The starting design was a 124-residue nanobody against the KH type-2 domain of small ribosomal subunit protein uS3 from Dehalococcoides mccartyi. All structures and effects on binding described here were computed, not measured.

Target: LRKAISKKYVDAAISQVDIERQSNKVTVSVRTARPGIVIGRGGQRVDEMRHFLEDLIGKKVQLNIVEIS

Starting nanobody: QVQLQESGGGLVQPGGSLRLSCAASGFTFSTYAMSWVRQAPEKGLEWVSTISHDGTIIYYKDSVKGRFTVSRDNAKNTLYLQMNSLKPEDAAQYYCARDRRPGSGGPGDDFDLRGQGTQVTVSS

Backbone model:
């Protein structure tokens, strides 16, 4: 799962991906120094990421973006 | 009237917990991303967290991730901030804010509406 995110978003400066599983959803936390690249124009890229992860995992996804300095 | 009203602040010891609420009225809360920002004396406004309009995407500043949890209840027009493991550097006036950006929101203080704030004080 971490590899799929890193492969697809190689330009997003992602330093860490954490995954927490719950009953009916999965929480994915993505740490980045450049959140604007992850978010994309009008939030399109971050919304695409959430959908991509939901398709891959088969469950609802809570996506957390953590801005690091 | 378009209004945001924060509550739940108070005095706590280091390591303590507080839960802030922000009641929204006069606009369609469920279409906006919402943010928590804070201001300590002698300092500028500091962004803390943003939650998308439907709650499926949350943005955190690294210094609060794991200690703070943002949530919202669109049926009650309310934004929440659960603060755990509070530190003296968390002491500030906390504001909820309506993000100007569409739906998803983002990090930073890009907002067009802010409440009066609620004070969080952390003292040993």

Residues are numbered sequentially along each chain. The nanobody's second binding loop, CDR2, and the adjoining framework lay along a target strand, where binder Thr56, Ile58, Tyr60 and Asp62 made backbone hydrogen bonds with target Leu63, Ile65 and Glu67. Binder Ile57 rested on target Val46, binder Tyr59 on target Ile39 and Ile65, and Pro107 of CDR3 on target Pro35 and Ile39. Binder Asp62 also formed a salt bridge with target Arg31.

## Variant 1

When Ile58→Trp + Tyr59→Met was applied in CDR2, predicted binding weakened greatly. Ile58 had lain against target Gln62, and Tyr59 against target Ile39 and Ile65. The variant could not be placed reliably, and the effects of added bulk and a lost ring could not be separated.

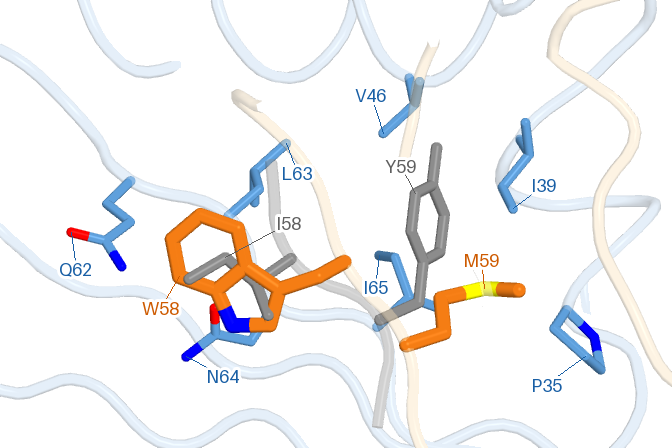
Ile58→Trp + Tyr59→Met near target Ile39, Gln62 and Ile65, with old side chains gray, new ones orange and target residues blue. In every panel, a dashed line is a polar contact in that particular model; the text counts only contacts that most of the models share.

## Variant 2

Here Ile57→Asn + Tyr59→Leu sharply lowered predicted binding. Both original residues had covered nonpolar target side chains, and no dependable pose remained. A polar amide may have suited target Val46 poorly, although leucine could also have been responsible.

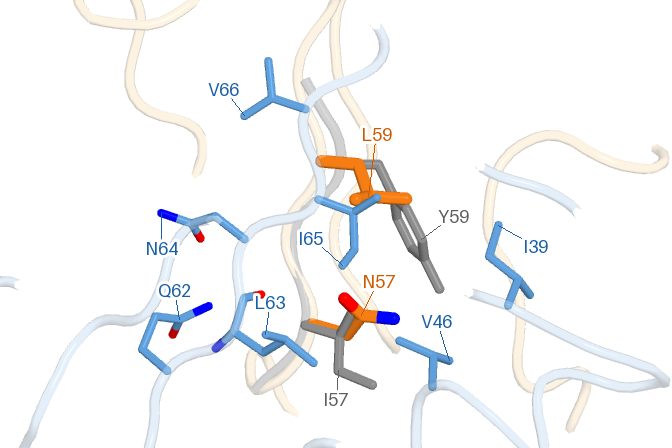
Ile57→Asn + Tyr59→Leu laid onto the earlier pose, near target Ile39, Val46 and Ile65.

## Variant 3

Consider Tyr59→Phe. Relative to the working design, still the starting sequence, predicted affinity was lowered. The ring lost only its hydroxyl and still met target Ile39 and Ile65, so the contacts did not explain the decline.

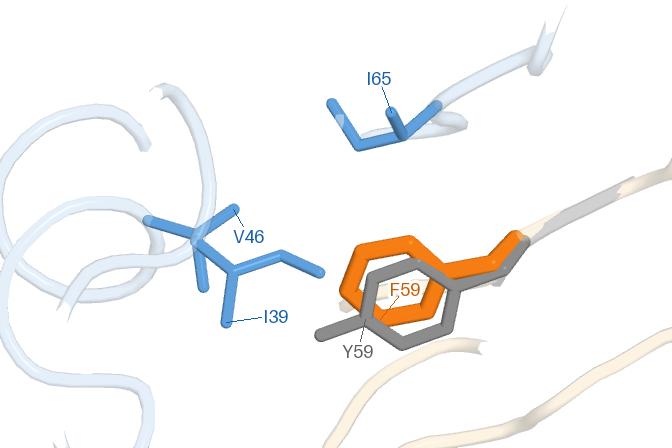
Tyr59→Phe beside target Ile39, Val46 and Ile65.

## Variant 4

With Ile57→Arg, the nanobody was predicted to bind far more loosely. A compact hydrocarbon against target Val46 became a long, charged side chain, and the binding arrangement became uncertain. This nonpolar spot probably accommodated the length or charge poorly.

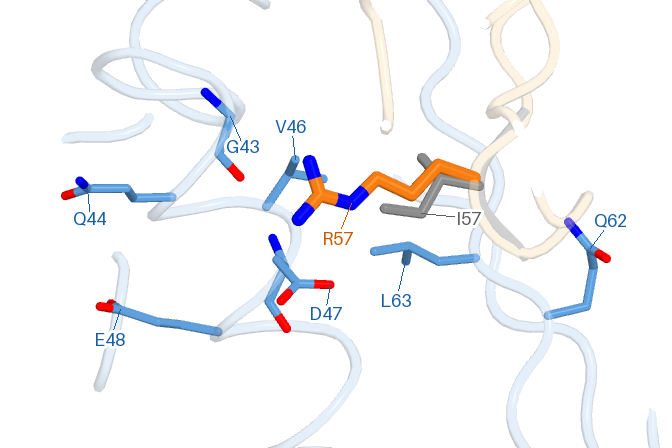
Ile57→Arg laid onto the earlier pose, near target Val46, Asp47 and Leu63.

## Variant 5

When Thr56→Phe + Gly105→Leu was applied, modelled binding weakened. Thr56 had hydrogen-bonded to target Arg50, while Gly105 in CDR3 had grazed target Ile39. Phenylalanine could not supply that bond and both changes added bulk, but without a trustworthy pose the cause remained open.

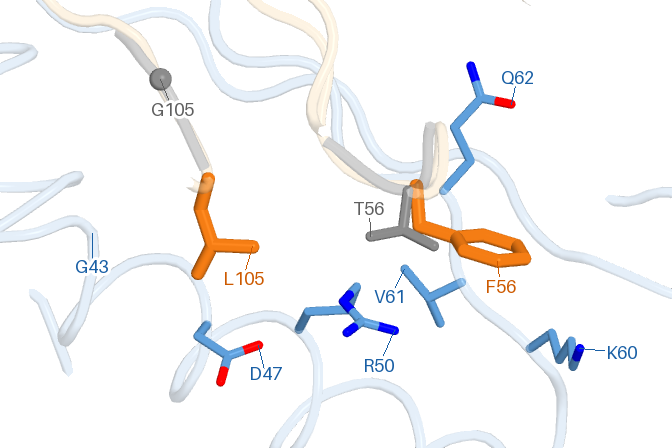
Thr56→Phe + Gly105→Leu with target Gly43, Asp47, Arg50 and Gln62.

## Variant 6

Here Pro107→Asn greatly lowered predicted binding and left the nanobody's position unresolved. Proline had sat against Pro35 and Ile39 on a target helix. Its ring probably offered both a nonpolar surface and a restraint on CDR3, which asparagine could not match.

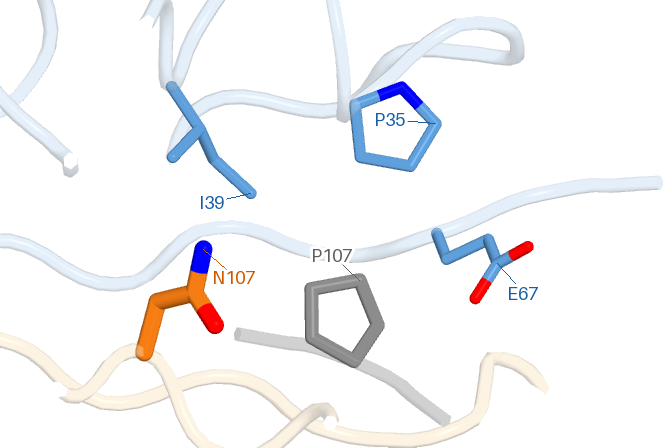
Pro107→Asn laid onto the earlier pose, near target Pro35, Ile39 and Glu67.

## Variant 7

Consider Gly106→Ala. Predicted affinity fell far below that of the working design, and no reliable complex emerged. This CDR3 glycine had only brushed target Ile39, so its value may have lain in allowing a turn or close approach that even a methyl group hindered.

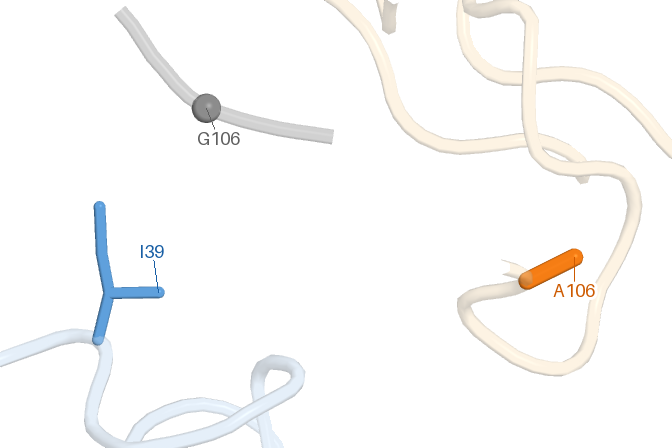
Gly106→Ala laid onto the earlier pose, beside target Ile39.

## Variant 8

With Ser104→Ile, the nanobody was predicted to bind more tightly. The CDR3 serine had scarcely reached target Gly43, whereas isoleucine lay against both that loop residue and Asp47 in the adjoining target helix. The larger contact surface apparently outweighed the loss of hydrogen bonds from the backbone of binder Gly55 and Thr56 to target Gln62. This variant became the working design.

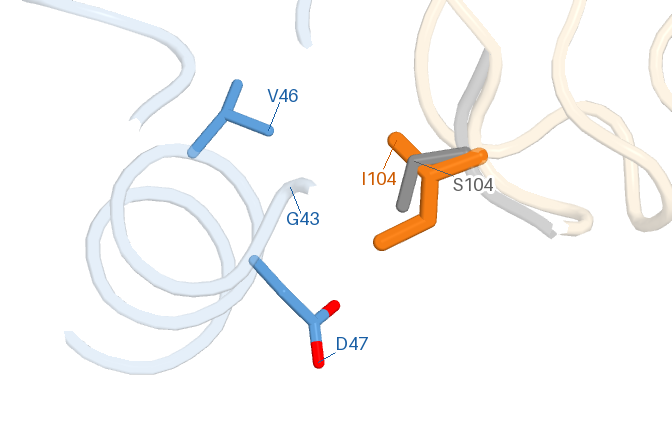
Ser104→Ile beside target Gly43, Val46 and Asp47.

## Variant 9

When Ile57→Val was applied, predicted binding weakened. One carbon smaller, valine made only glancing contact with target Val46, Arg50, Leu63 and Ile65, and binder Ile104 lost its contact with target Asp47. Isoleucine's full reach seemed necessary to sit firmly on target Val46.

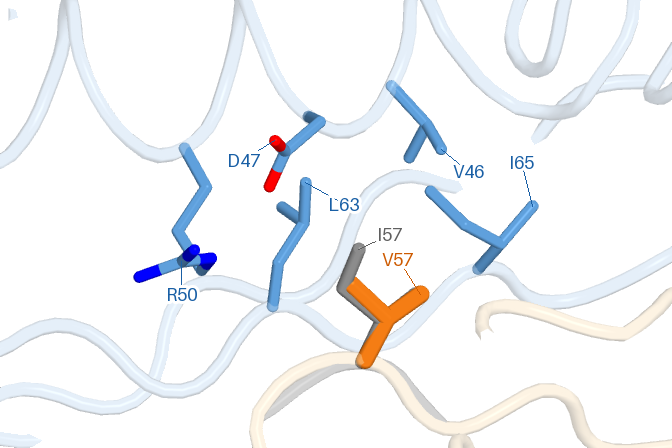
Ile57→Val among target Val46, Arg50, Leu63 and Ile65.

## Variant 10

Here Ser52→Asn + Pro107→Gly steeply lowered computed binding, with no credible pose. Ser52 in CDR2 had made no consistent target contact, while Pro107 had covered target Pro35 and Ile39. Variant 6 made the lost proline a plausible cause, although this pair did not isolate it.

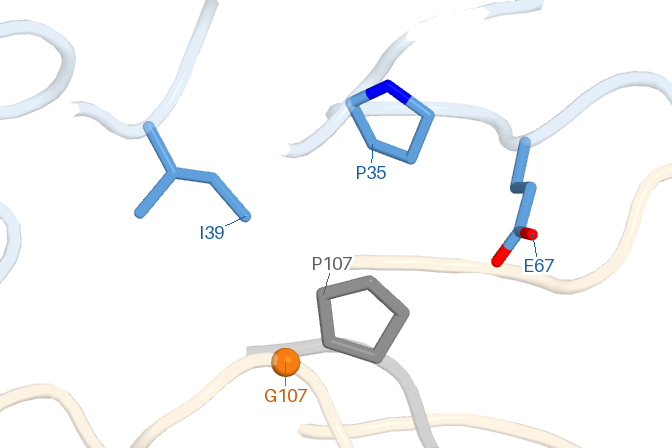
Pro107→Gly laid onto the earlier pose, near target Pro35, Ile39 and Glu67.

## Variant 11

Consider Ile57→Thr + Gly106→Val. Predicted affinity was greatly lowered, and the nanobody's placement was uncertain. The pair put a shorter, polar residue where isoleucine had met target Val46, and a branched one where glycine had skimmed target Ile39. Earlier single changes suggested that either could have hurt.

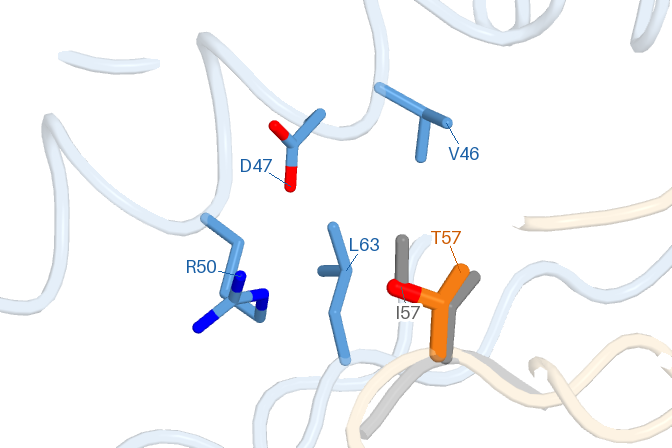
Ile57→Thr near target Val46, Asp47, Arg50 and Leu63.

## Variant 12

With Tyr59→Phe, now in the design carrying Ile104, binding was predicted to be tighter. The ring still rested on target Ile39 and Ile65, but binder Ile57 gained contact with target Arg50, and binder Ile104 with target Val46.

The same change had been unfavorable in variant 3, which differed only in having Ser104. Removing the hydroxyl may have allowed a small adjustment that paid off only with the larger side chain at 104. Phe59 joined the working design.

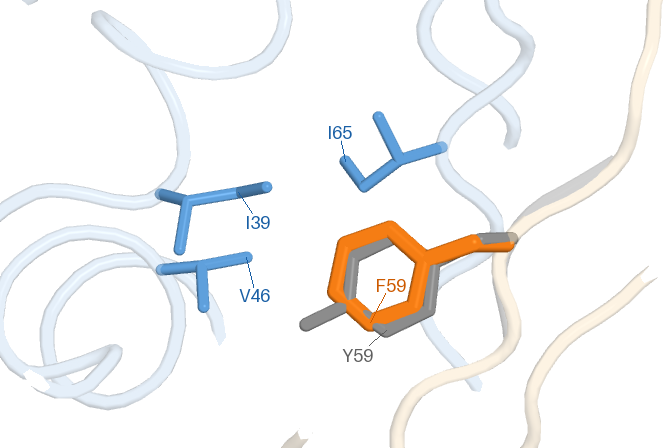
Tyr59→Phe beside target Ile39, Val46 and Ile65.

## Variant 13

When Ile104→Ser + Pro107→Gly was applied, modelled binding weakened severely. The pair removed two CDR3 side chains, one against target Gly43, Val46 and Asp47, the other against target Pro35 and Ile39. No convincing pose remained, perhaps because the loop had lost both nonpolar surface and stiffness.

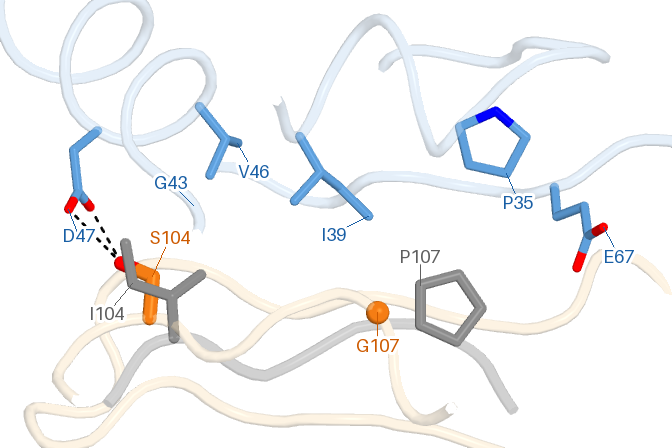
Ile104→Ser + Pro107→Gly with target Pro35, Ile39, Gly43, Val46 and Asp47.

## Variant 14

Here Thr56→His + Phe59→Met lowered predicted binding. Histidine stayed against target Arg50 without threonine's hydrogen bond to it, and methionine still reached target Ile39 and Ile65. Framework Tyr60 and Lys65 both lost contact with target Asn64. A flexible chain may have supported the interface less well than a ring, but neither change was tested alone.

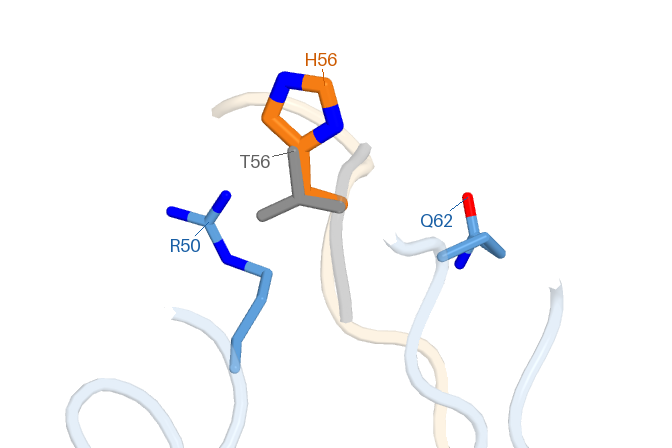
Thr56→His beside target Arg50 and Gln62.

## Variant 15

Consider Thr56→Asn + Ile58→His. Relative to the working design, predicted affinity was raised. His58 kept the backbone pairing and the contact with target Gln62, added a hydrogen bond to that residue, and reached target Asn64. A polar ring plausibly suited these two amides better than a hydrocarbon did.

Asn56 still lay against target Arg50 but made no hydrogen bond to it, and the contacts of binder Ile57 with target Arg50 and binder Ile104 with target Val46 disappeared. The gain could be credited only to the pair, and both changes were carried forward.

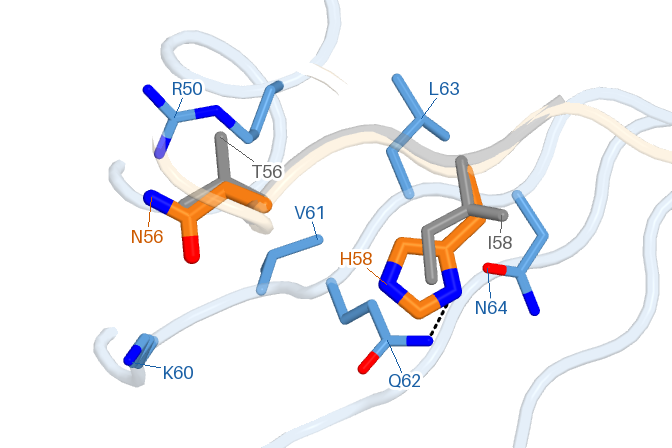
Thr56→Asn + Ile58→His near target Arg50, Gln62, Leu63 and Asn64.

## Variant 16

With His58→Thr, the nanobody was expected to bind far more loosely. Threonine preserved the backbone pairing and hydrogen-bonded to target Asn64, but gave up the ring's bond to target Gln62 and its packing against both amides. Binder Tyr60 also lost contact with target Asn64. New contacts from binder Asn56 to target Gln62 and binder Ile57 to target Arg50 did not compensate, suggesting that histidine's shape mattered as well as its polarity.

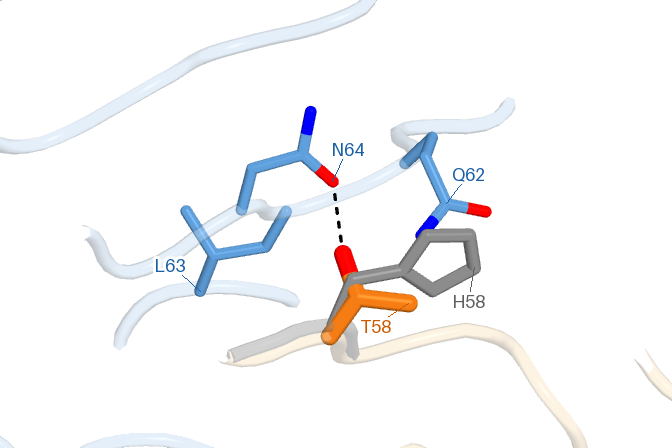
His58→Thr beside target Gln62, Leu63 and Asn64.

## Variant 17

When Gly105→Arg + Gly106→Ile was applied, predicted binding weakened greatly. Both glycines had lightly touched target Ile39. Arginine merely grazed target Ile39 and Glu67, and isoleucine found no steady partner. Binder Ile104 lost contact with target Gly43, and binder Pro107 with target Glu67, as though the added bulk had distorted CDR3.

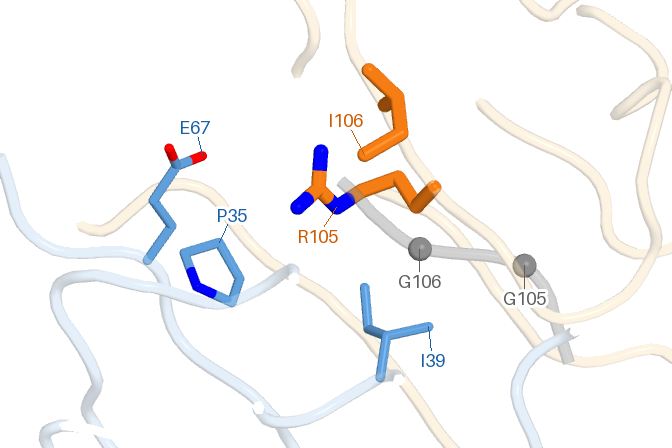
Gly105→Arg + Gly106→Ile near target Pro35, Ile39 and Glu67, with the old binder laid onto the new pose.

## Variant 18

Here Phe59→Ile sharply lowered modelled binding. Isoleucine still met target Ile39 and Ile65, while binder Pro107 lost contact with target Glu67 and binder Ile104 regained target Val46. These shifts hardly explained so large a drop, but a flat ring may have fitted better than a branched chain.

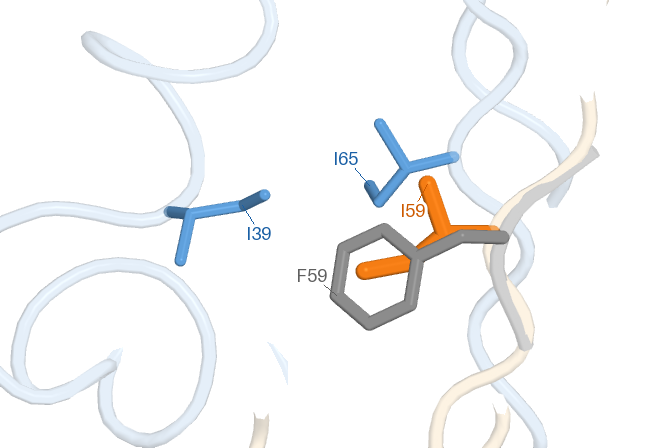
Phe59→Ile beside target Ile39 and Ile65.

## Variant 19

Consider Asp99→Asn. Predicted affinity fell below that of the working design. Neither residue at this CDR3 position made lasting contact with the target, and binder Ile104 even gained contact with target Val46. The interface offered no explanation, although the charge may have helped organize the loop.

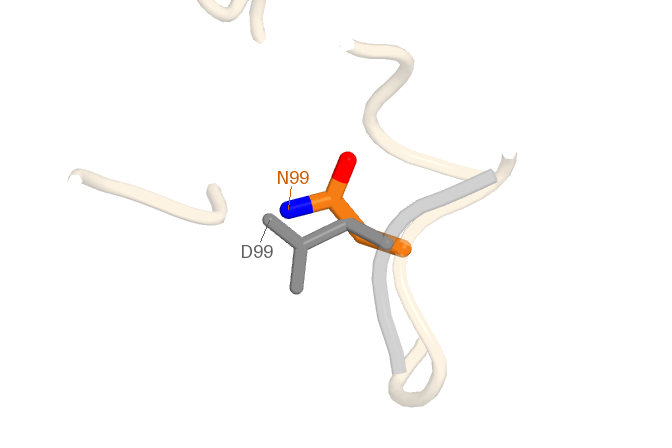
Asp99→Asn, with no target residue close enough to be drawn.

## The resulting design and the target's preferences

The best design was variant 15, carrying Thr56→Asn + Ile58→His + Tyr59→Phe + Ser104→Ile. It was predicted to bind far better than the starting nanobody, and its interface was modelled with moderate confidence.

Final nanobody: QVQLQESGGGLVQPGGSLRLSCAASGFTFSTYAMSWVRQAPEKGLEWVSTISHDGNIHFYKDSVKGRFTVSRDNAKNTLYLQMNSLKPEDAAQYYCARDRRPGIGGPGDDFDLRGQGTQVTVSS

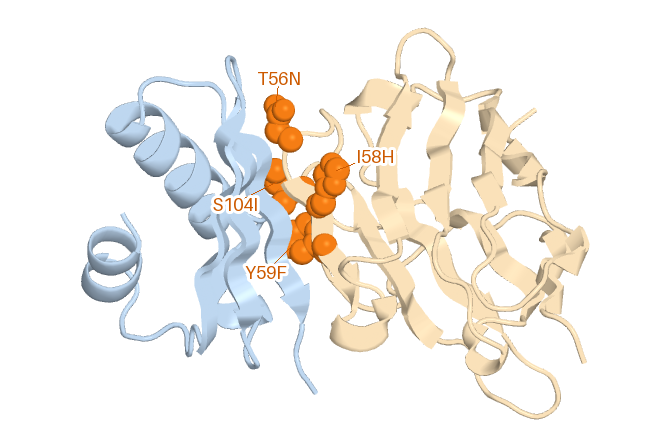
The final complex, with the target pale blue, the binder pale orange and side chains that differ from the start as orange spheres.

The predictions favored a binder whose positions 56, 58, 60 and 62 paired through the backbone with the target strand from Leu63 to Glu67. The salt bridge from binder Asp62 to target Arg31 was also retained, though never tested. In CDR2, they favored isoleucine at 57 against target Val46, histidine at 58 against target Gln62 and Asn64 together with asparagine at 56, and an aromatic ring at 59 against target Ile39 and Ile65. In CDR3, they favored isoleucine at 104 against target Gly43 and proline at 107 against target Pro35 and Ile39.

The predictions argued against shortening binder Ile57 or making it polar or charged, removing the rings at binder positions 58, 59 or 107, enlarging binder Gly106, and neutralizing binder Asp99. Larger residues at binder position 105 also fared poorly, but were tried only in pairs. Finally, phenylalanine was favored over tyrosine at binder position 59 only once Ile104 was present, so these two positions were best chosen together.